Student: The target is an SRPBCC family protein from Streptomyces. Its site is a helix and neighboring loops, where an 81-residue minibinder lays two helices.

Target sequence: MRRPGRGSGASPRHPDRTTPPLGPAPSGSPHHRPENELMTTFSKKQQYTASASTVWGLIGDFYSVESWMPGIAGTVADTGRRTRTLTLHDGGRLVERLLDEGKRFHHYRFDDPGPLPVRDFTARITVVEEGPDRSAIEWTGSFEPVPGVLGDEAAAGVGGFYQVCLDRITALLGT

Starting binder: DRAEREEEIMAILNFMFAFMIYLARFARYVIRRIKEARKRGGPEEVERIIEEAIREIREMEERFRKYLEVLEEFLEEEEEQ

Co-folded model of the target and the binder:
Amino acid sequence: MRRPGRGSGASPRHPDRTTPPLGPAPSGSPHHRPENELMTTFSKKQQYTASASTVWGLIGDFYSVESWMPGIAGTVADTGRRTRTLTLHDGGRLVERLLDEGKRFHHYRFDDPGPLPVRDFTARITVVEEGPDRSAIEWTGSFEPVPGVLGDEAAAGVGGFYQVCLDRITALLGT
Amino acid sequence: DRAEREEEIMAILNFMFAFMIYLARFARYVIRRIKEARKRGGPEEVERIIEEAIREIREMEERFRKYLEVLEEFLEEEEEQ
Repeated sequence: MRRPGRGSGASPRHPDRTTPPLGPAPSGSPHHRPENELMTTFSKKQQYTASASTVWGLIGDFYSVESWMPGIAGTVADTGRRTRTLTLHDGGRLVERLLDEGKRFHHYRFDDPGPLPVRDFTARITVVEEGPDRSAIEWTGSFEPVPGVLGDEAAAGVGGFYQVCLDRITALLGT
Repeated sequence: DRAEREEEIMAILNFMFAFMIYLARFARYVIRRIKEARKRGGPEEVERIIEEAIREIREMEERFRKYLEVLEEFLEEEEEQ
């Protein structure tokens, strides 16, 4: 019988509240099972009638997201720790850490998933060139749903927000 | 801009959706704890679990209310225009 304590890293409450465990604390060694049996993946792709350089100009600063991430009360950057903290309207926080970056991609994780019902979340957002004034954003990633949440439910939570961000970029380009 | 406002509203609704998933999970967790407590202990443990759950739900309700206040501000801005 699986115990809900495997999701103990997810916290439903901010700011600065005592976080109730969503089950007993994990008691066993991590990684008793192949990691991919627990992983939920997502993949989103949206095309733009703008150059890859133009789209990357909107999203390429990992630490500056307020122009293209709606629904956020603010952001706080800590470049020394390579984190961005998204302050949410309920006072909660989503803390994201940059793991790797290149010409037109960021690879990052959630250090604190805030209200999102995921753990061990990683993602990659890439701007792909498809022509001189055509491009796409490919946004992919993986996570474990917190115990008691279906993978589809958790994916809808993250995916819904990410889709609004992708649509905001379309609106910004159509000015 | 109406389109920008709609995007803000949709993003907020998506965060509220994610939060409602946590609330549902919390409720299932509390139900499981009560069932287990009835098998091991007595009514005092069940009562403590319920009291703790009420406090947590009230904190969750307050966070949810803050999202509603932001949504209401968008409606008020539209009426003033």

How should I read the comparisons?

Tutor: All structures and outcomes here are computed, not measured, so real binding may differ. Each mutant carries substitutions in the binder and is compared with the parent sequence, the best design so far.

Student: Do p.Glu8Met and p.Arg25Val together weaken the interaction?

Tutor: Yes, they weaken the predicted interaction. In the parent, Glu8 forms a salt bridge with target Arg168, and Arg25 hydrogen-bonds to the backbone of target Pro147. Neither new side chain can make those bonds, but the mutant cannot be placed reliably, so the cause is uncertain.

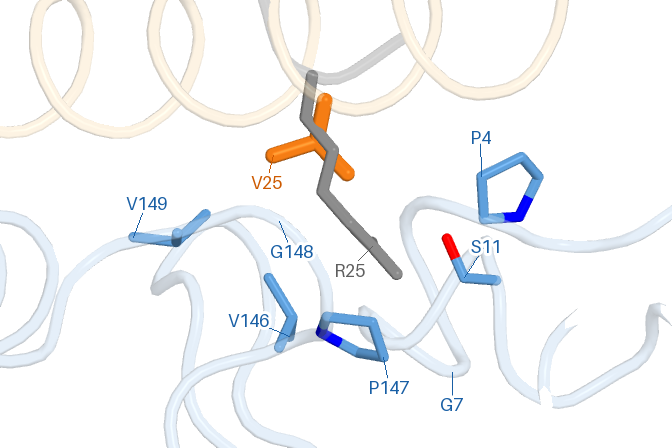
Binder p.Arg25Val, with the old side chain gray, the new one orange, and target residues including Val146, Pro147 and Val149 blue. Here and below, any dashes link polar atoms that lie close in one sampled model; only those that persist from model to model count as bonds in the text.

Student: Does the binder bind better with p.Ala18Leu?

Tutor: Yes, far better in the prediction. Ala18, on the first helix, hardly reaches the target, whereas leucine nestles against target Leu116, Pro117, Ala154, Gly157 and Val158. It probably fills a hydrophobic hollow between loop and helix, outweighing contacts lost by binder Ile21 and Tyr22. This becomes the parent sequence.

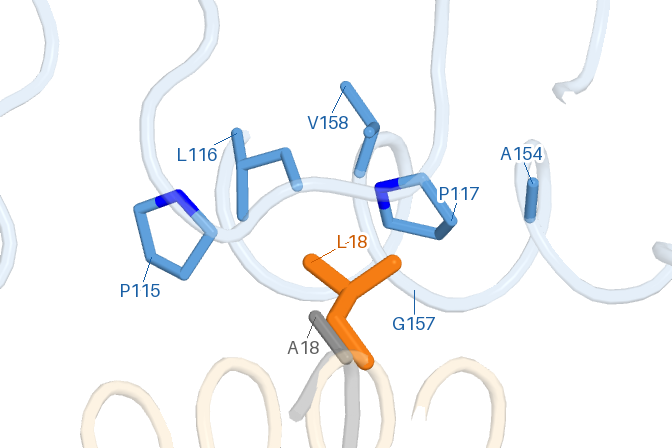
Binder p.Ala18Leu among target Leu116, Pro117, Ala154, Gly157 and Val158.

Student: Does the p.Asn14Ala mutant retain less affinity than the parent?

Tutor: No, its predicted affinity is about the same. Asn14 touches target Gly160 and Phe161, and alanine keeps only Phe161, suggesting that the amide adds little. The parent stays.

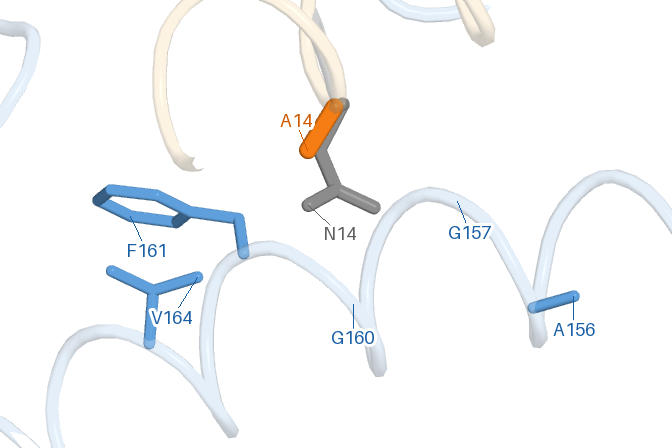
Binder p.Asn14Ala beside target Gly160 and Phe161.

Student: Does the p.Met60Trp mutant bind more tightly or more loosely?

Tutor: More loosely, the model predicts. Neither side chain at this second-helix position keeps contact with the target. The binder shifts, but the contacts do not explain the loss.

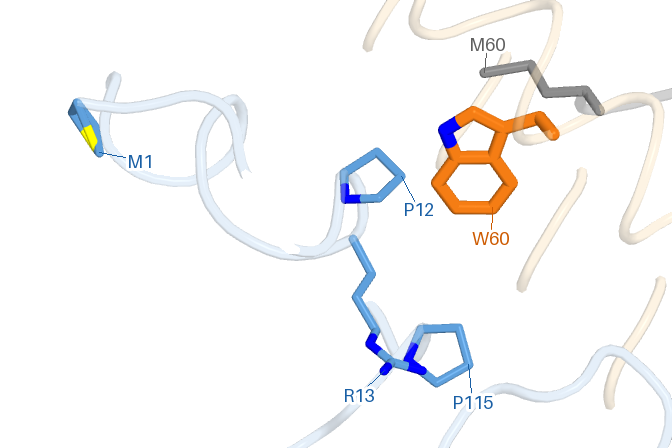
Binder p.Met60Trp with target Pro12, Arg13 and Pro115.

Student: Is p.Ile21Asp likely to strengthen binding?

Tutor: No, it is expected to weaken it greatly. Ile21 rests against target Val149 and Glu153, while aspartate finds no lasting partner. Losing nonpolar contact and bringing a negative charge near that glutamate could both hurt.

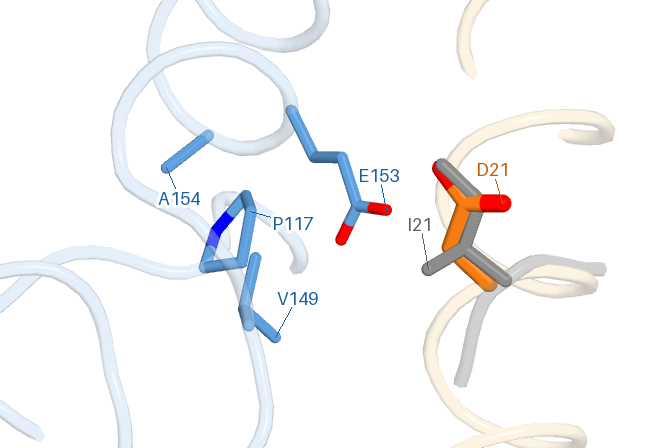
Binder p.Ile21Asp near target Val149 and Glu153.

Student: Do p.Phe15Leu and p.Tyr67Ser weaken the interaction?

Tutor: Yes, the modelled interaction weakens. Phe15 sits among target Ile72, Leu88, Leu116 and Phe161, whereas leucine reaches only target His89 and Phe161. On the second helix, serine trades Tyr67's packing against target His89 and Asp90 for a hydrogen bond to that histidine. Lost packing at either position may be responsible.

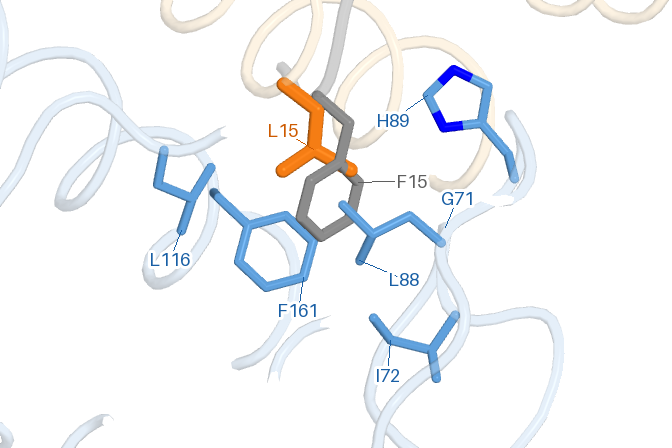
Binder p.Phe15Leu with target Ile72, Leu88, His89, Leu116 and Phe161.

Student: Is binding better with p.Arg28Asn and p.Lys66Arg?

Tutor: No, it is predicted to be worse. Arg28 hydrogen-bonds to the backbone of target Gly148, and the shorter asparagine does not. Binder position 66 touches target Asp90 either way. The lost bond is a plausible cause, though the substitutions are not separated.

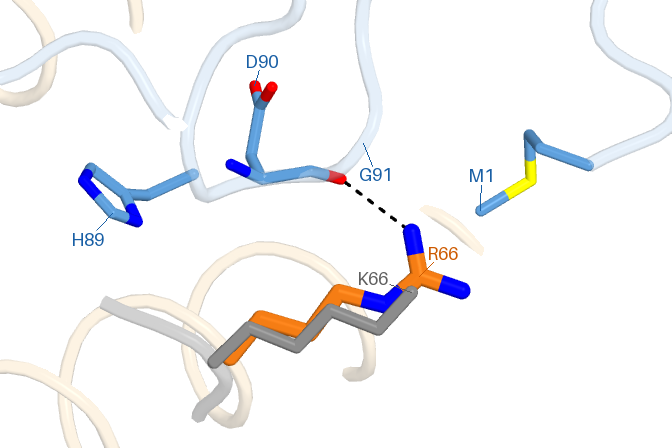
Binder p.Lys66Arg beside target His89 and Asp90.

Student: Does the mutant with p.Glu8Met and p.Glu61Pro retain less affinity?

Tutor: Yes, far less, as computed. Methionine touches target Gly71 but loses Glu8's hydrogen bond to that backbone and its salt bridge with target Arg168. Binder position 61 makes no stable target contact, but proline may disrupt the second helix. Either could contribute.

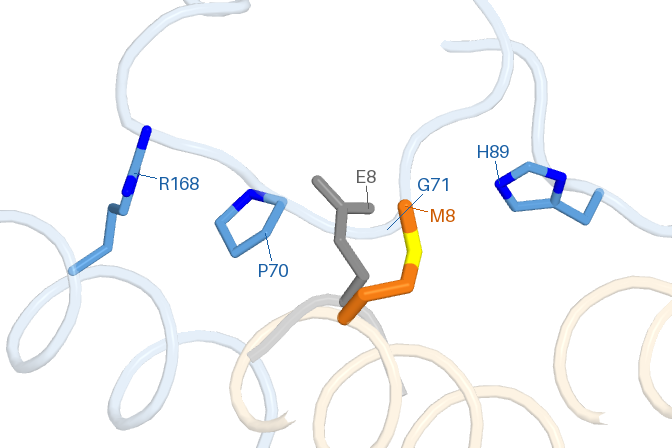
Binder p.Glu8Met with target Pro70, Gly71 and Arg168.

Student: With p.Arg28Ser and p.Glu59Asp, is binding tighter or looser?

Tutor: Looser, in the prediction. Serine loses the bond to target Gly148, and binder Arg25 loses its bond to target Pro147. Binder position 59 has no consistent target contact before or after. Both mutants lacking Arg28 fare worse, which suggests that its reach matters, though neither isolates it.

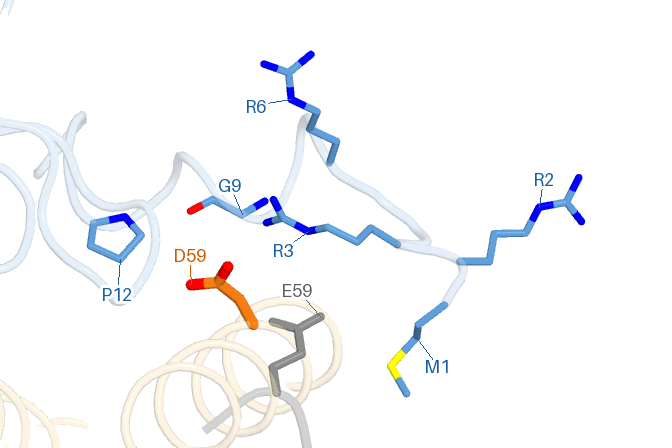
Binder p.Glu59Asp with target Arg2, Arg3 and Arg6.

Student: Are p.Phe15Tyr and p.Arg25Tyr likely to strengthen binding?

Tutor: No, predicted binding is far weaker. The parent's Phe15 occupies a hydrophobic pocket, and its Arg25 lies along the target loop from Val146 to Val149. A hydroxyl may be costly to bury in that pocket, but there is no dependable pose to check this against.

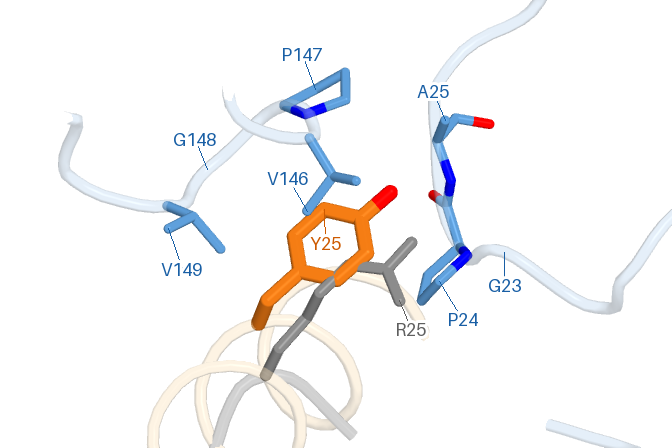
Binder p.Arg25Tyr with target Val146, Pro147, Gly148 and Val149.

Student: Do p.Glu7Asp and p.Phe19Arg weaken the interaction?

Tutor: No, the modelled interaction tightens. Aspartate keeps Glu7's salt bridge with target Arg168, though it no longer touches target Val164. Phe19 has no regular partner on the target, whereas arginine pairs with target Asp90 and leans on target Pro115. That new charge pair may explain the gain, but it is not tested alone. Both substitutions enter the parent sequence.

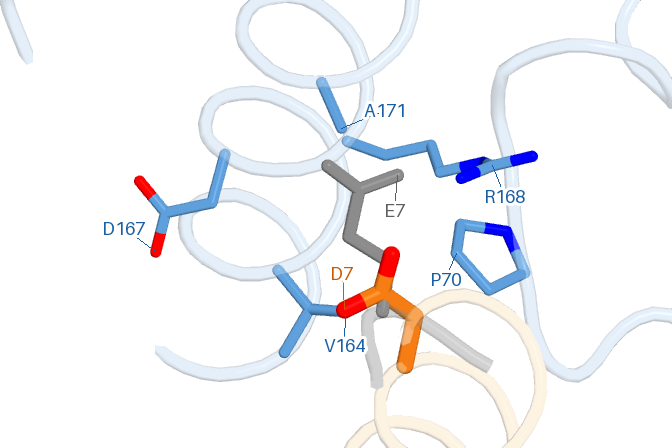
Binder p.Glu7Asp near target Pro70, Val164 and Arg168.

Student: Does the binder bind better with p.Phe15Lys?

Tutor: No, far worse by prediction. The mutant has no trustworthy placement, but putting a charge where phenylalanine meets target Ile72, Leu88, Leu116 and Phe161 is probably costly, since these side chains cannot replace the water it would shed.

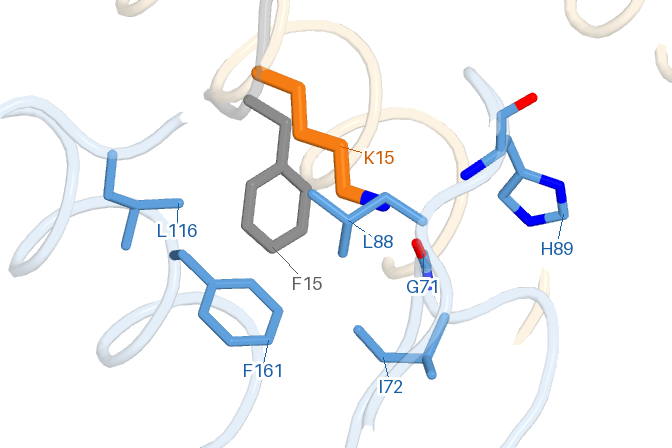
Binder p.Phe15Lys, laid onto the parent's pose, among target Ile72, Leu88, Leu116 and Phe161.

Student: Does the mutant with p.Asn14Ala and p.Arg63His retain less affinity?

Tutor: No, it is predicted to hold more. Ala14 again keeps target Phe161 and loses Gly160. Arg63 hydrogen-bonds to the backbone of target Asp90, while histidine bonds to its side chain, as binder Tyr67 now does too. Since p.Asn14Ala alone is neutral in an earlier parent, histidine is the likelier contributor. Both carry forward.

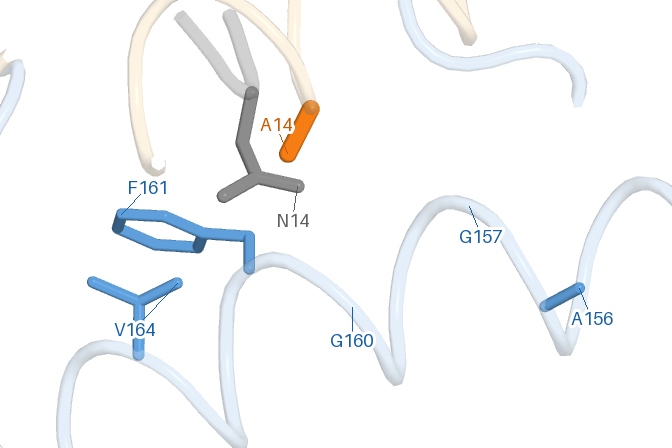
Binder p.Asn14Ala with target Gly157, Gly160 and Phe161.

Student: Does the p.Arg25Gly mutant bind more tightly or more loosely?

Tutor: More tightly, according to the model. Glycine gives up arginine's bond to target Pro147 and only grazes that loop. However, the binder shifts, bringing its Leu18 against target Val158, its Arg28 against target Leu150 and its Tyr29 against target Pro147. Removing bulk may let these residues settle in. This becomes the parent sequence.

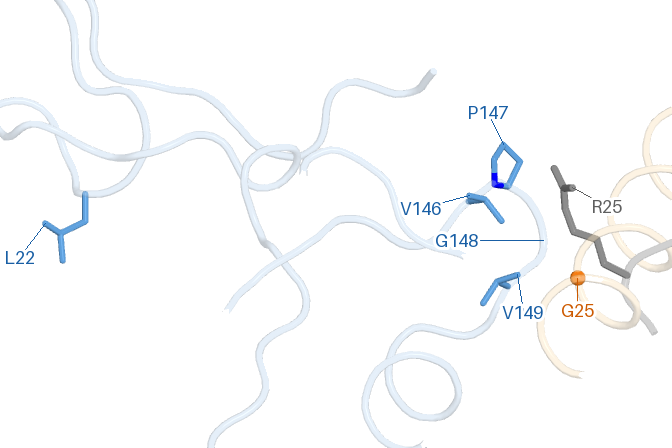
Binder p.Arg25Gly beside target Val146, Pro147, Gly148 and Val149.

Student: Is p.Phe15Leu alone likely to strengthen binding?

Tutor: No, it is expected to be neutral. Leucine loses target Ile72 but keeps Gly71, Leu88 and Phe161, so a smaller hydrophobic side chain apparently suffices here. The parent keeps Phe15.

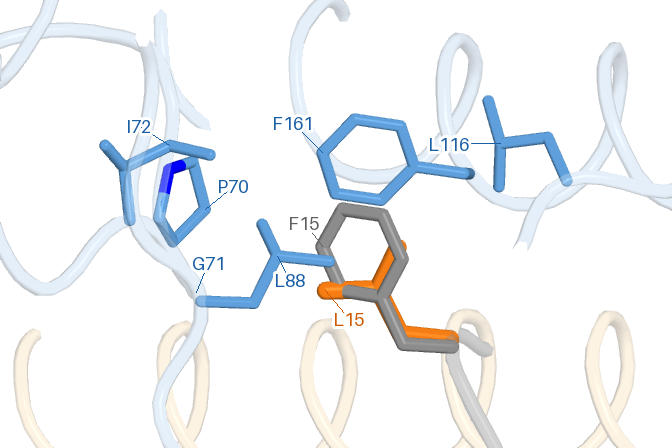
Binder p.Phe15Leu among target Gly71, Ile72, Leu88 and Phe161.

Student: Do p.Phe15Leu and p.Tyr67Ser weaken the interaction in this parent?

Tutor: No, the predicted interaction is essentially unaffected, and the parent stays. Leucine keeps only target Phe161, while serine loses Tyr67's packing against target His89 and its bond to target Asp90. The contacts do not explain this tolerance. The same pair hurts an earlier parent, so the intervening substitutions may compensate.

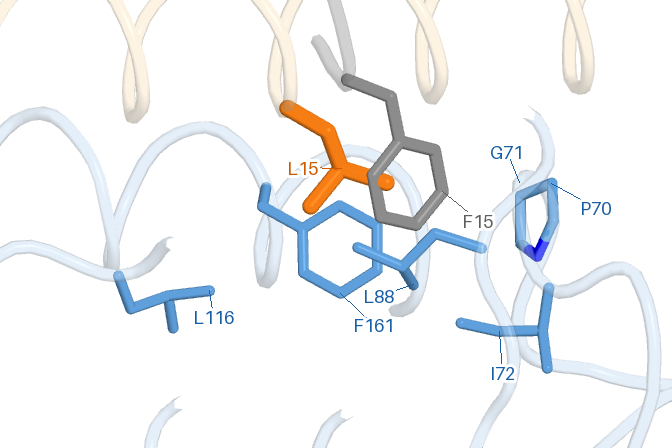
Binder p.Phe15Leu in the double mutant, with target Ile72, Leu88 and Phe161.

Student: Which design is best overall?

Tutor: The one carrying p.Glu7Asp, p.Asn14Ala, p.Ala18Leu, p.Phe19Arg, p.Arg25Gly and p.Arg63His. It is predicted to bind far better than the starting binder, with a confidently modelled interface.

Final binder: DRAEREDEIMAILAFMFLRMIYLAGFARYVIRRIKEARKRGGPEEVERIIEEAIREIREMEEHFRKYLEVLEEFLEEEEEQ

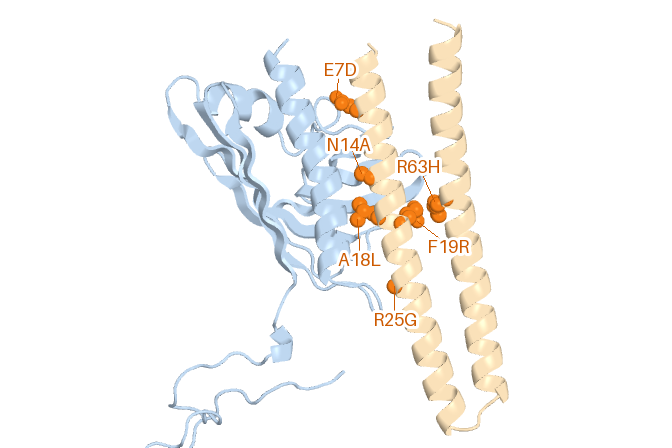
The final complex, with the target pale blue, the binder pale orange and side chains that differ from the start as orange spheres.

Student: What does this target want from a binder?

Tutor: The predictions favor a hydrophobic center on the binder's first helix: leucine at 18 against target Pro117 and Val158, isoleucine at 21, and phenylalanine at 15 against target Leu88 and Phe161, though leucine also serves there in the final design. Alanine suffices at binder position 14, and glycine is preferred to arginine at 25.

Around that center, they favor polar partners. Acidic binder residues 4 and 7 pair with target Arg168, binder Glu8 and Arg28 bond to the target backbone at Gly71 and Gly148, and binder Arg19, His63 and Tyr67 surround target Asp90.

In the binder, they disfavor lysine at 15, aspartate at 21 and tryptophan at 60. Replacing Glu8 or Arg28, or introducing tyrosine at 15, valine or tyrosine at 25, or proline at 61, also looks risky, though that evidence comes only from paired substitutions.